# Point mutations in a nanobody designed against a HEPN AbiU2-like protein

The target is a HEPN AbiU2-like domain-containing protein from Gammaproteobacteria.

Target sequence: MAKHMLSGSNQKRYFARFYLEAIENMEHDESVINRKALLAAHRESCLFHLVGAYRCFIWEVANTYDEPYDGSTSLGEFLQQASDRGKSISELQRVYQLESNQGSWLNDMIRVWQQINQVNPQANSTPKEAVNLNAIEVRVMTDIDEFAQLHDWYNNLSNMIDEIRQLLSEW

Starting nanobody, numbered sequentially along the chain: QVQLQESGGGLVQPGGSLRLSCAASGDTSDIFSVGWYRQSPGKQRELVATIGSLGGAYHVYSVKGRFTISRENAKNAWYLQMNSLKPEDTGVYYCHASLYNFGSSWGQGTQVTVSS

Predicted structure:
Amino acid sequence: MAKHMLSGSNQKRYFARFYLEAIENMEHDESVINRKALLAAHRESCLFHLVGAYRCFIWEVANTYDEPYDGSTSLGEFLQQASDRGKSISELQRVYQLESNQGSWLNDMIRVWQQINQVNPQANSTPKEAVNLNAIEVRVMTDIDEFAQLHDWYNNLSNMIDEIRQLLSEW
Amino acid sequence: QVQLQESGGGLVQPGGSLRLSCAASGDTSDIFSVGWYRQSPGKQRELVATIGSLGGAYHVYSVKGRFTISRENAKNAWYLQMNSLKPEDTGVYYCHASLYNFGSSWGQGTQVTVSS
């Protein structure tokens, strides 16, 4: 068994995949009570595991360079600190450039995750009506095809992890 | 290793129908999900529909009600039935497989053109 099969990144990708399948099955199941709310909860759980897999993978790459990374600093700060110690982690520098690039899949994924996980969730950047505004806001905010977005993030994350692992195994 | 081959594309009038096929060979038991993607000229490849190993299917909003993804396990084949086609459906359609080992595979694509 490859060492990566036991990694936290792989475990979280398995979890995200289980939620993708659950969402697919639930979309057409008329017997599911409160299906819309349950789908929203499953989408958030899927995203939680995708971001978790990403963070575990950053640790995995940093550990290959014998640089400790625990997520207490931003990826940019970590990379600067490693550079100050004479270490250039080119794979993570490319990941950081992607994460910082507005419009990239990775930038979008992290931004959406941060919005969902705010303690004071997206306080009223637009005026809110009572309950109907909240319902309407959820509908408008979810006009994006959220499953397609999650599915694309899963595939892009998996491709990125596989490409970088391949590069590291050639060393 | 999984290889995918698409077929069934072509030229069709608006309102017409096409059925795309995707045949898989190799380690097909490793496939956990198959999706159809399309790429219009000058645009990025976008998801159209997916179907999972348990048969649950998802269709993006722009094709829901018009397109249907399905699979035939005995033939290791997946299909995209496209009805009520519109000019904006024009593009190259790709079959994509996600694997349990986290790998993926793409077909070479099949051209769909919707014009009068």

All structures, and all judgments of whether a mutation strengthens, weakens or preserves binding, are computed rather than measured.

## 1. Y58L

The Y58L mutant is inferior by the score to the starting design, which remains the template. In the binder's CDR2, Tyr58 lies against Glu27, Asp145 and Phe147 of the target. With leucine, the complex cannot be modelled reliably. A shorter, branched side chain probably covers this patch less well than a flat aromatic ring.

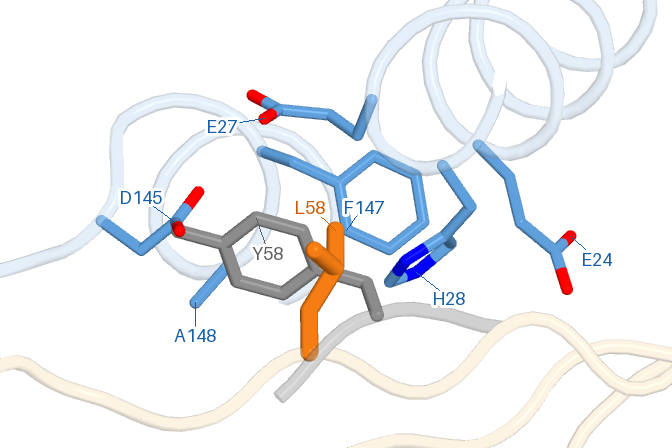
Y58L near target Glu27, Asp145 and Phe147, with the old side chain in gray, the new one in orange and target residues in blue. Dashes in these pictures mark polar contacts in a single prediction; the text follows the consensus of the predictions, so the two can differ.

## 2. Y58D

Aspartate at the same position, Y58D, also scores as inferior and is discarded. The binder's placement again becomes uncertain. Aspartate gives up the ring and brings a negative charge toward the target's Glu27 and Asp145. Repulsion may contribute, but since neutral leucine also loses, the missing ring is the simpler shared explanation.

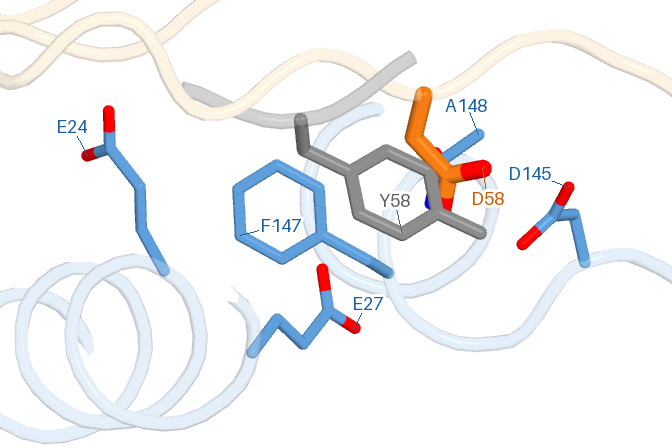
Y58D with target Glu24, Glu27, Asp145 and Phe147.

## 3. G52T

By the score, G52T is inferior to the template, which stays unchanged. Gly52, in the binder's CDR2, only grazes the target's Glu24, and the threonine mutant has no dependable docked arrangement. So little contact is at stake that glycine's value may lie in its small size or backbone freedom.

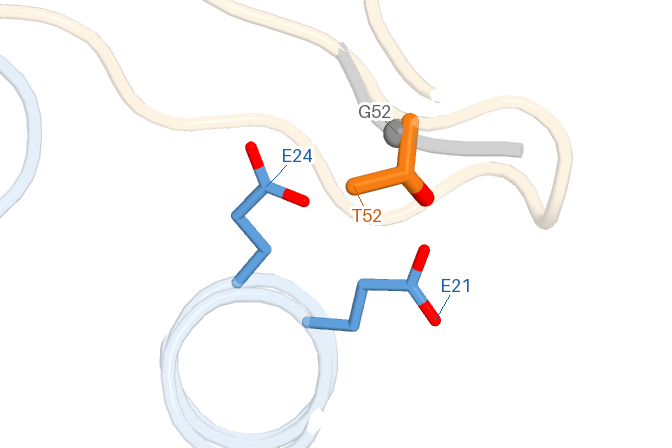
G52T laid onto the template's pose, beside target Glu21 and Glu24.

## 4. S104Q

The S104Q mutant is superior by the score and becomes the template. In the binder's CDR3, Ser104 forms a hydrogen bond with the target's Asn159. Glutamine instead rests against Asn159 and hydrogen-bonds to the backbone of the target's Asn155. Its length plausibly lets it lie along this helix while still finding a polar partner.

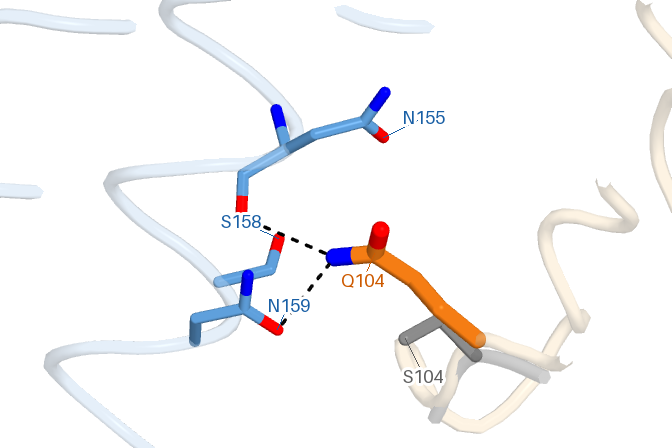
S104Q with target Asn155, Ser158 and Asn159.

## 5. F102I

F102I yields a mutant far inferior by the score, and it is dropped. The binder's Phe102, in CDR3, sits against Asn10, Arg13 and Tyr14 on a target helix. Isoleucine leaves the binding mode unresolved. It is hydrophobic too, but its smaller, branched shape probably cannot replace a broad ring against these side chains.

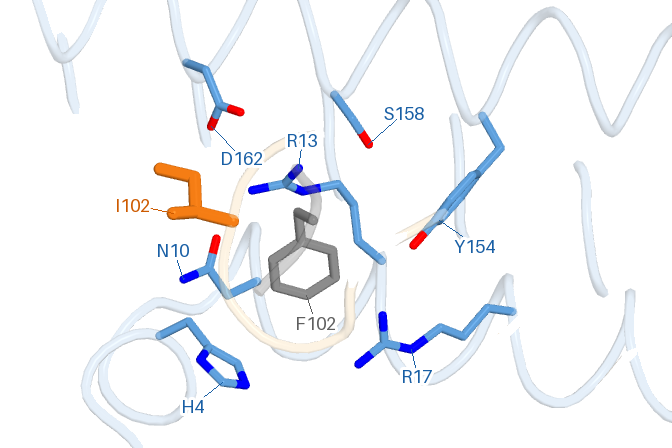
F102I superimposed on the template's pose, with target residues including Asn10, Arg13 and Arg17.

## 6. Q104N

The score places Q104N far below the template, so glutamine stays. The binder's Gln104 reaches the backbone of target Asn155 and leans on Asn159, whereas the asparagine mutant gives no trustworthy complex. Asparagine has the same amide on a chain one carbon shorter, which may misplace it. Length is unlikely to be the whole explanation, since the still shorter serine finds a hydrogen bond here.

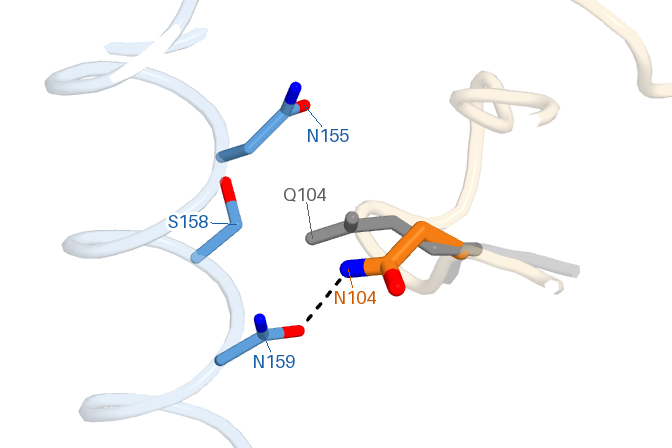
Q104N with target Asn155, Ser158 and Asn159.

## 7. F102L

The F102L mutant is inferior by the score, though less severely than F102I, and is not retained. The binder's Leu102 meets the same target residues as phenylalanine: Asn10, Arg13 and Tyr14. The contacts alone therefore do not explain the loss. Leucine branches at the same carbon as phenylalanine and may mimic it better than isoleucine does, but the site appears to prefer a ring.

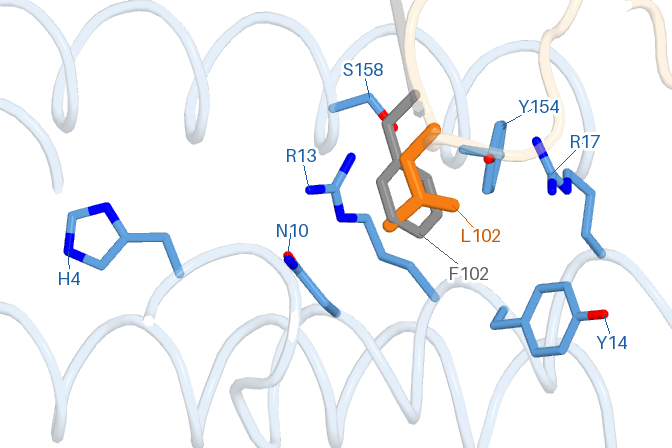
F102L among target residues including Asn10, Arg13, Tyr14 and Arg17.

## 8. Y100R

Y100R scores as superior and is carried forward in the new template. The binder's Tyr100, in CDR3, lies against the target's Arg17 and hydrogen-bonds to it through its own backbone. Arginine keeps that bond and adds a salt bridge to the target's Glu21. It also brings a positive charge close to Arg17, a cost that the new attraction apparently outweighs.

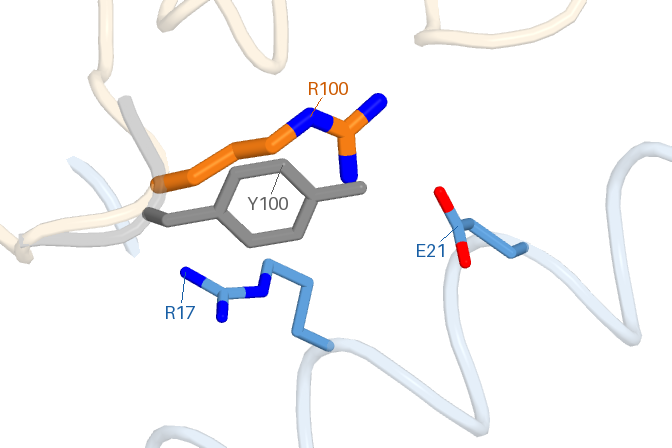
Y100R with target Arg17 and Glu21.

## 9. G56Y

With G56Y, the mutant is superior by the score and replaces the template. Gly56, in the binder's CDR2, offers only a backbone hydrogen bond to the target's Glu24. Tyrosine preserves it and lays a ring against Glu24 and His28, probably using surface that glycine leaves uncovered.

The interface also adjusts elsewhere. Binder Ser33 gains a hydrogen bond to target His151, and the backbone of binder Gln104 gains one to Asp162. The binder's Phe32, Thr50 and Tyr58 lose their packing against target Leu20, His151 and Glu27, respectively. The benefit may thus extend beyond the ring's own contacts.

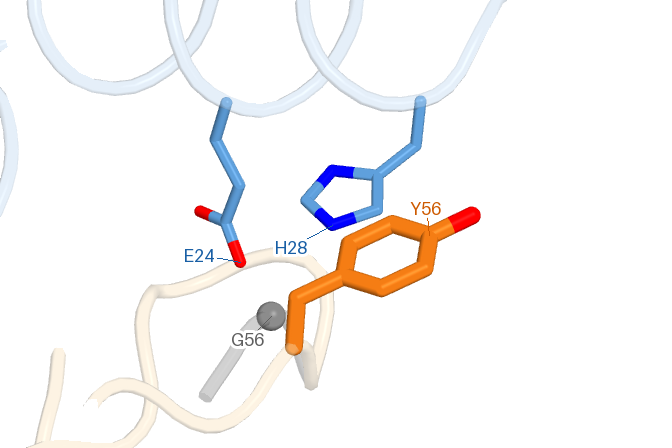
G56Y with target Glu24 and His28.

## 10. Y56L

Y56L is far inferior by the score, and tyrosine is kept. The binder's Leu56 retains the backbone hydrogen bond and side-chain contact with target Glu24, but touches Glu27 in place of His28. Although a few contacts appear elsewhere, binder Ser53 loses its hydrogen bond to target Glu21, and framework Tyr61 loses both its packing and its backbone pairing with target Asp143. Bulk alone seems insufficient at position 56; a ring reaching His28 may help seat the whole binder.

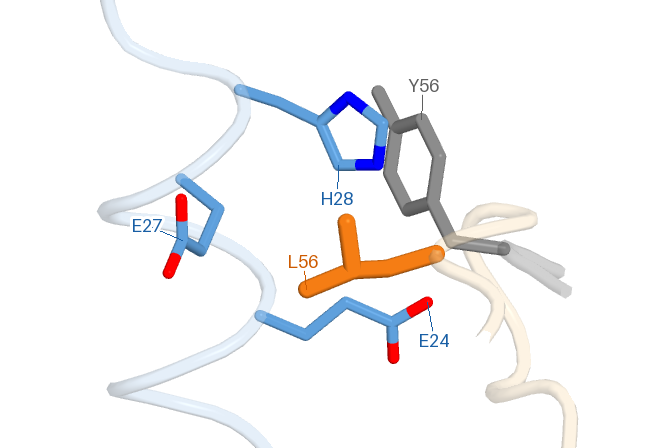
Y56L with target Glu24, Glu27 and His28.

## 11. G103P

The G103P mutant is about level with the template by the score and is not adopted. In the binder's CDR3, Gly103 scarcely reaches the target's Asp162, while proline makes fuller contact. Other gains include a hydrogen bond from binder Ser98 to target His151. However, binder Phe102 loses its packing against target Asn10 and Arg13, and binder Ser53 its bond to Glu21. The gains and losses appear to cancel.

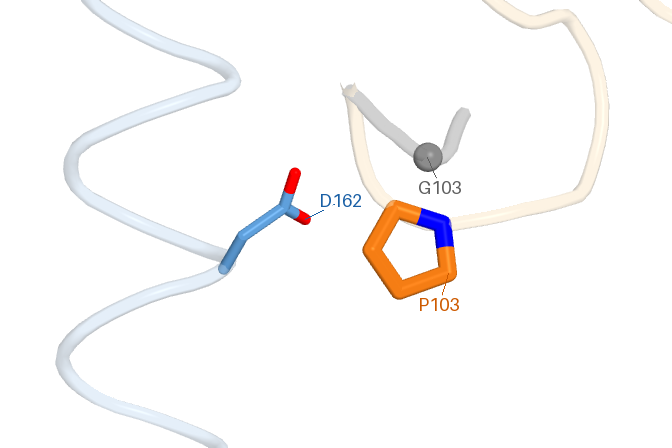
G103P beside target Asp162.

## 12. F32L

By the score, F32L is far inferior, leaving the template as it is. Phe32, in the binder's CDR1, contacts both Arg17 and His151, which belong to different target helices. No convincing complex emerges with leucine. An aromatic face suits guanidinium and imidazole groups, and leucine probably lacks both that chemistry and the size to bridge them.

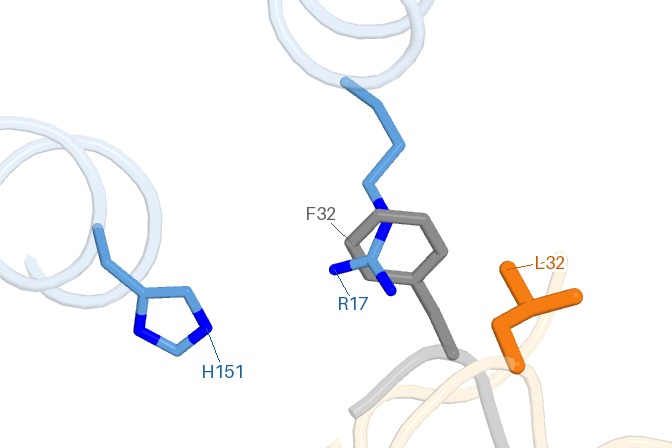
F32L with target Arg17 and His151.

## 13. R100E

The charge reversal R100E is far inferior by the score and is set aside. In the current template, the binder's Arg100 shows only its backbone hydrogen bond to target Arg17, without the earlier salt bridge. Glutamate could in principle keep that bond, yet the mutant cannot be placed with confidence. Repulsion from the target's nearby Glu21 would fit the preference for arginine over both tyrosine and glutamate, although this remains an inference.

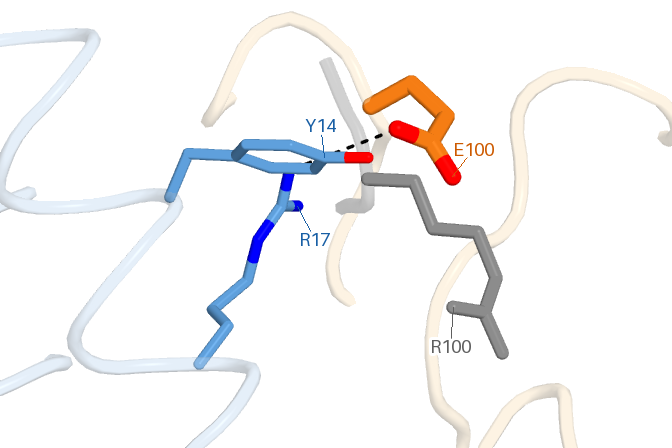
R100E with target Tyr14 and Arg17.

## 14. G52Q

G52Q gives a mutant that scores as far inferior, so glycine remains. The binder's Gly52 only brushes target Glu24 and Phe147. Glutamine presses against Glu24 and His151, but the backbone hydrogen bond between binder Tyr61 and target Asp143 disappears. Together with G52T, this suggests that a side chain here disturbs the loop or the binder's seating, even when it adds contacts.

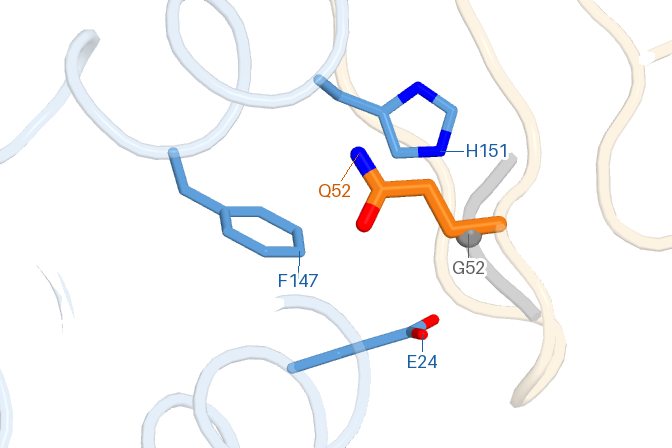
G52Q with target Glu24, Phe147 and His151.

## 15. S98Y

The S98Y mutant is far inferior by the score and is not taken forward. Ser98, in the binder's CDR3, hydrogen-bonds to the target's Asn155. Tyrosine trades this for packing against Tyr154 and Ser158. Meanwhile, binder Phe32 loses target His151, binder Gln104 loses Ser158, and binder Tyr61 loses its backbone bond to Asp143. The ring probably crowds a site suited to a small polar residue.

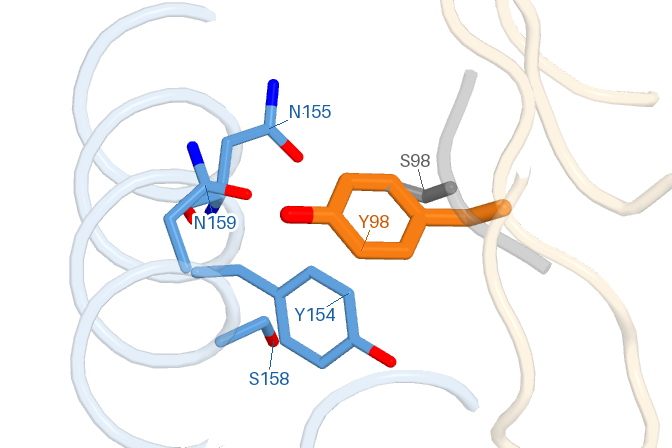
S98Y with target Tyr154, Asn155, Ser158 and Asn159.

## The final design and what the target favors

The best design carries S104Q, Y100R and G56Y. It is far superior to the starting nanobody by the score, and its interface is predicted with confidence.

Final sequence: QVQLQESGGGLVQPGGSLRLSCAASGDTSDIFSVGWYRQSPGKQRELVATIGSLGYAYHVYSVKGRFTISRENAKNAWYLQMNSLKPEDTGVYYCHASLRNFGQSWGQGTQVTVSS

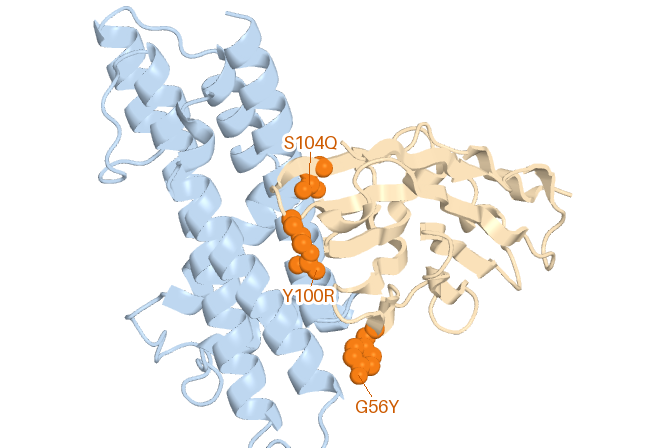
The final complex, with the target in pale blue, the binder in pale orange and the mutated side chains as orange spheres.

The predictions favor aromatic rings at four binder positions, each preferred over leucine. Phe32 bridges target Arg17 and His151, and Phe102 covers Asn10, Arg13, Tyr14 and Arg17. Tyr56 lies against Glu24 and His28, while Tyr58 contacts Phe147 and now hydrogen-bonds to Glu27.

Polar binder positions appear to need a particular size or charge. The models prefer a small serine at 98 for target Asn155, glutamine at 104 along Ser158 and Asn159, and arginine at 100 near Arg17 and Glu21. They also favor glycine at 52, whereas 103 tolerates proline without benefit.

Other binder contacts support the modelled interface but are untested by mutation. The backbone of residues 53 to 55 hydrogen-bonds to target Glu24, framework Tyr37 bonds to Asp152 and Asn155, and Tyr61 pairs with Asp143. That last bond vanishes in three far inferior mutants, so it seems worth preserving.

For predicted binding, the changes to avoid in the binder are aliphatic replacements for the four rings, acidic residues at 58 or 100, asparagine at 104, and added bulk at 52 or 98.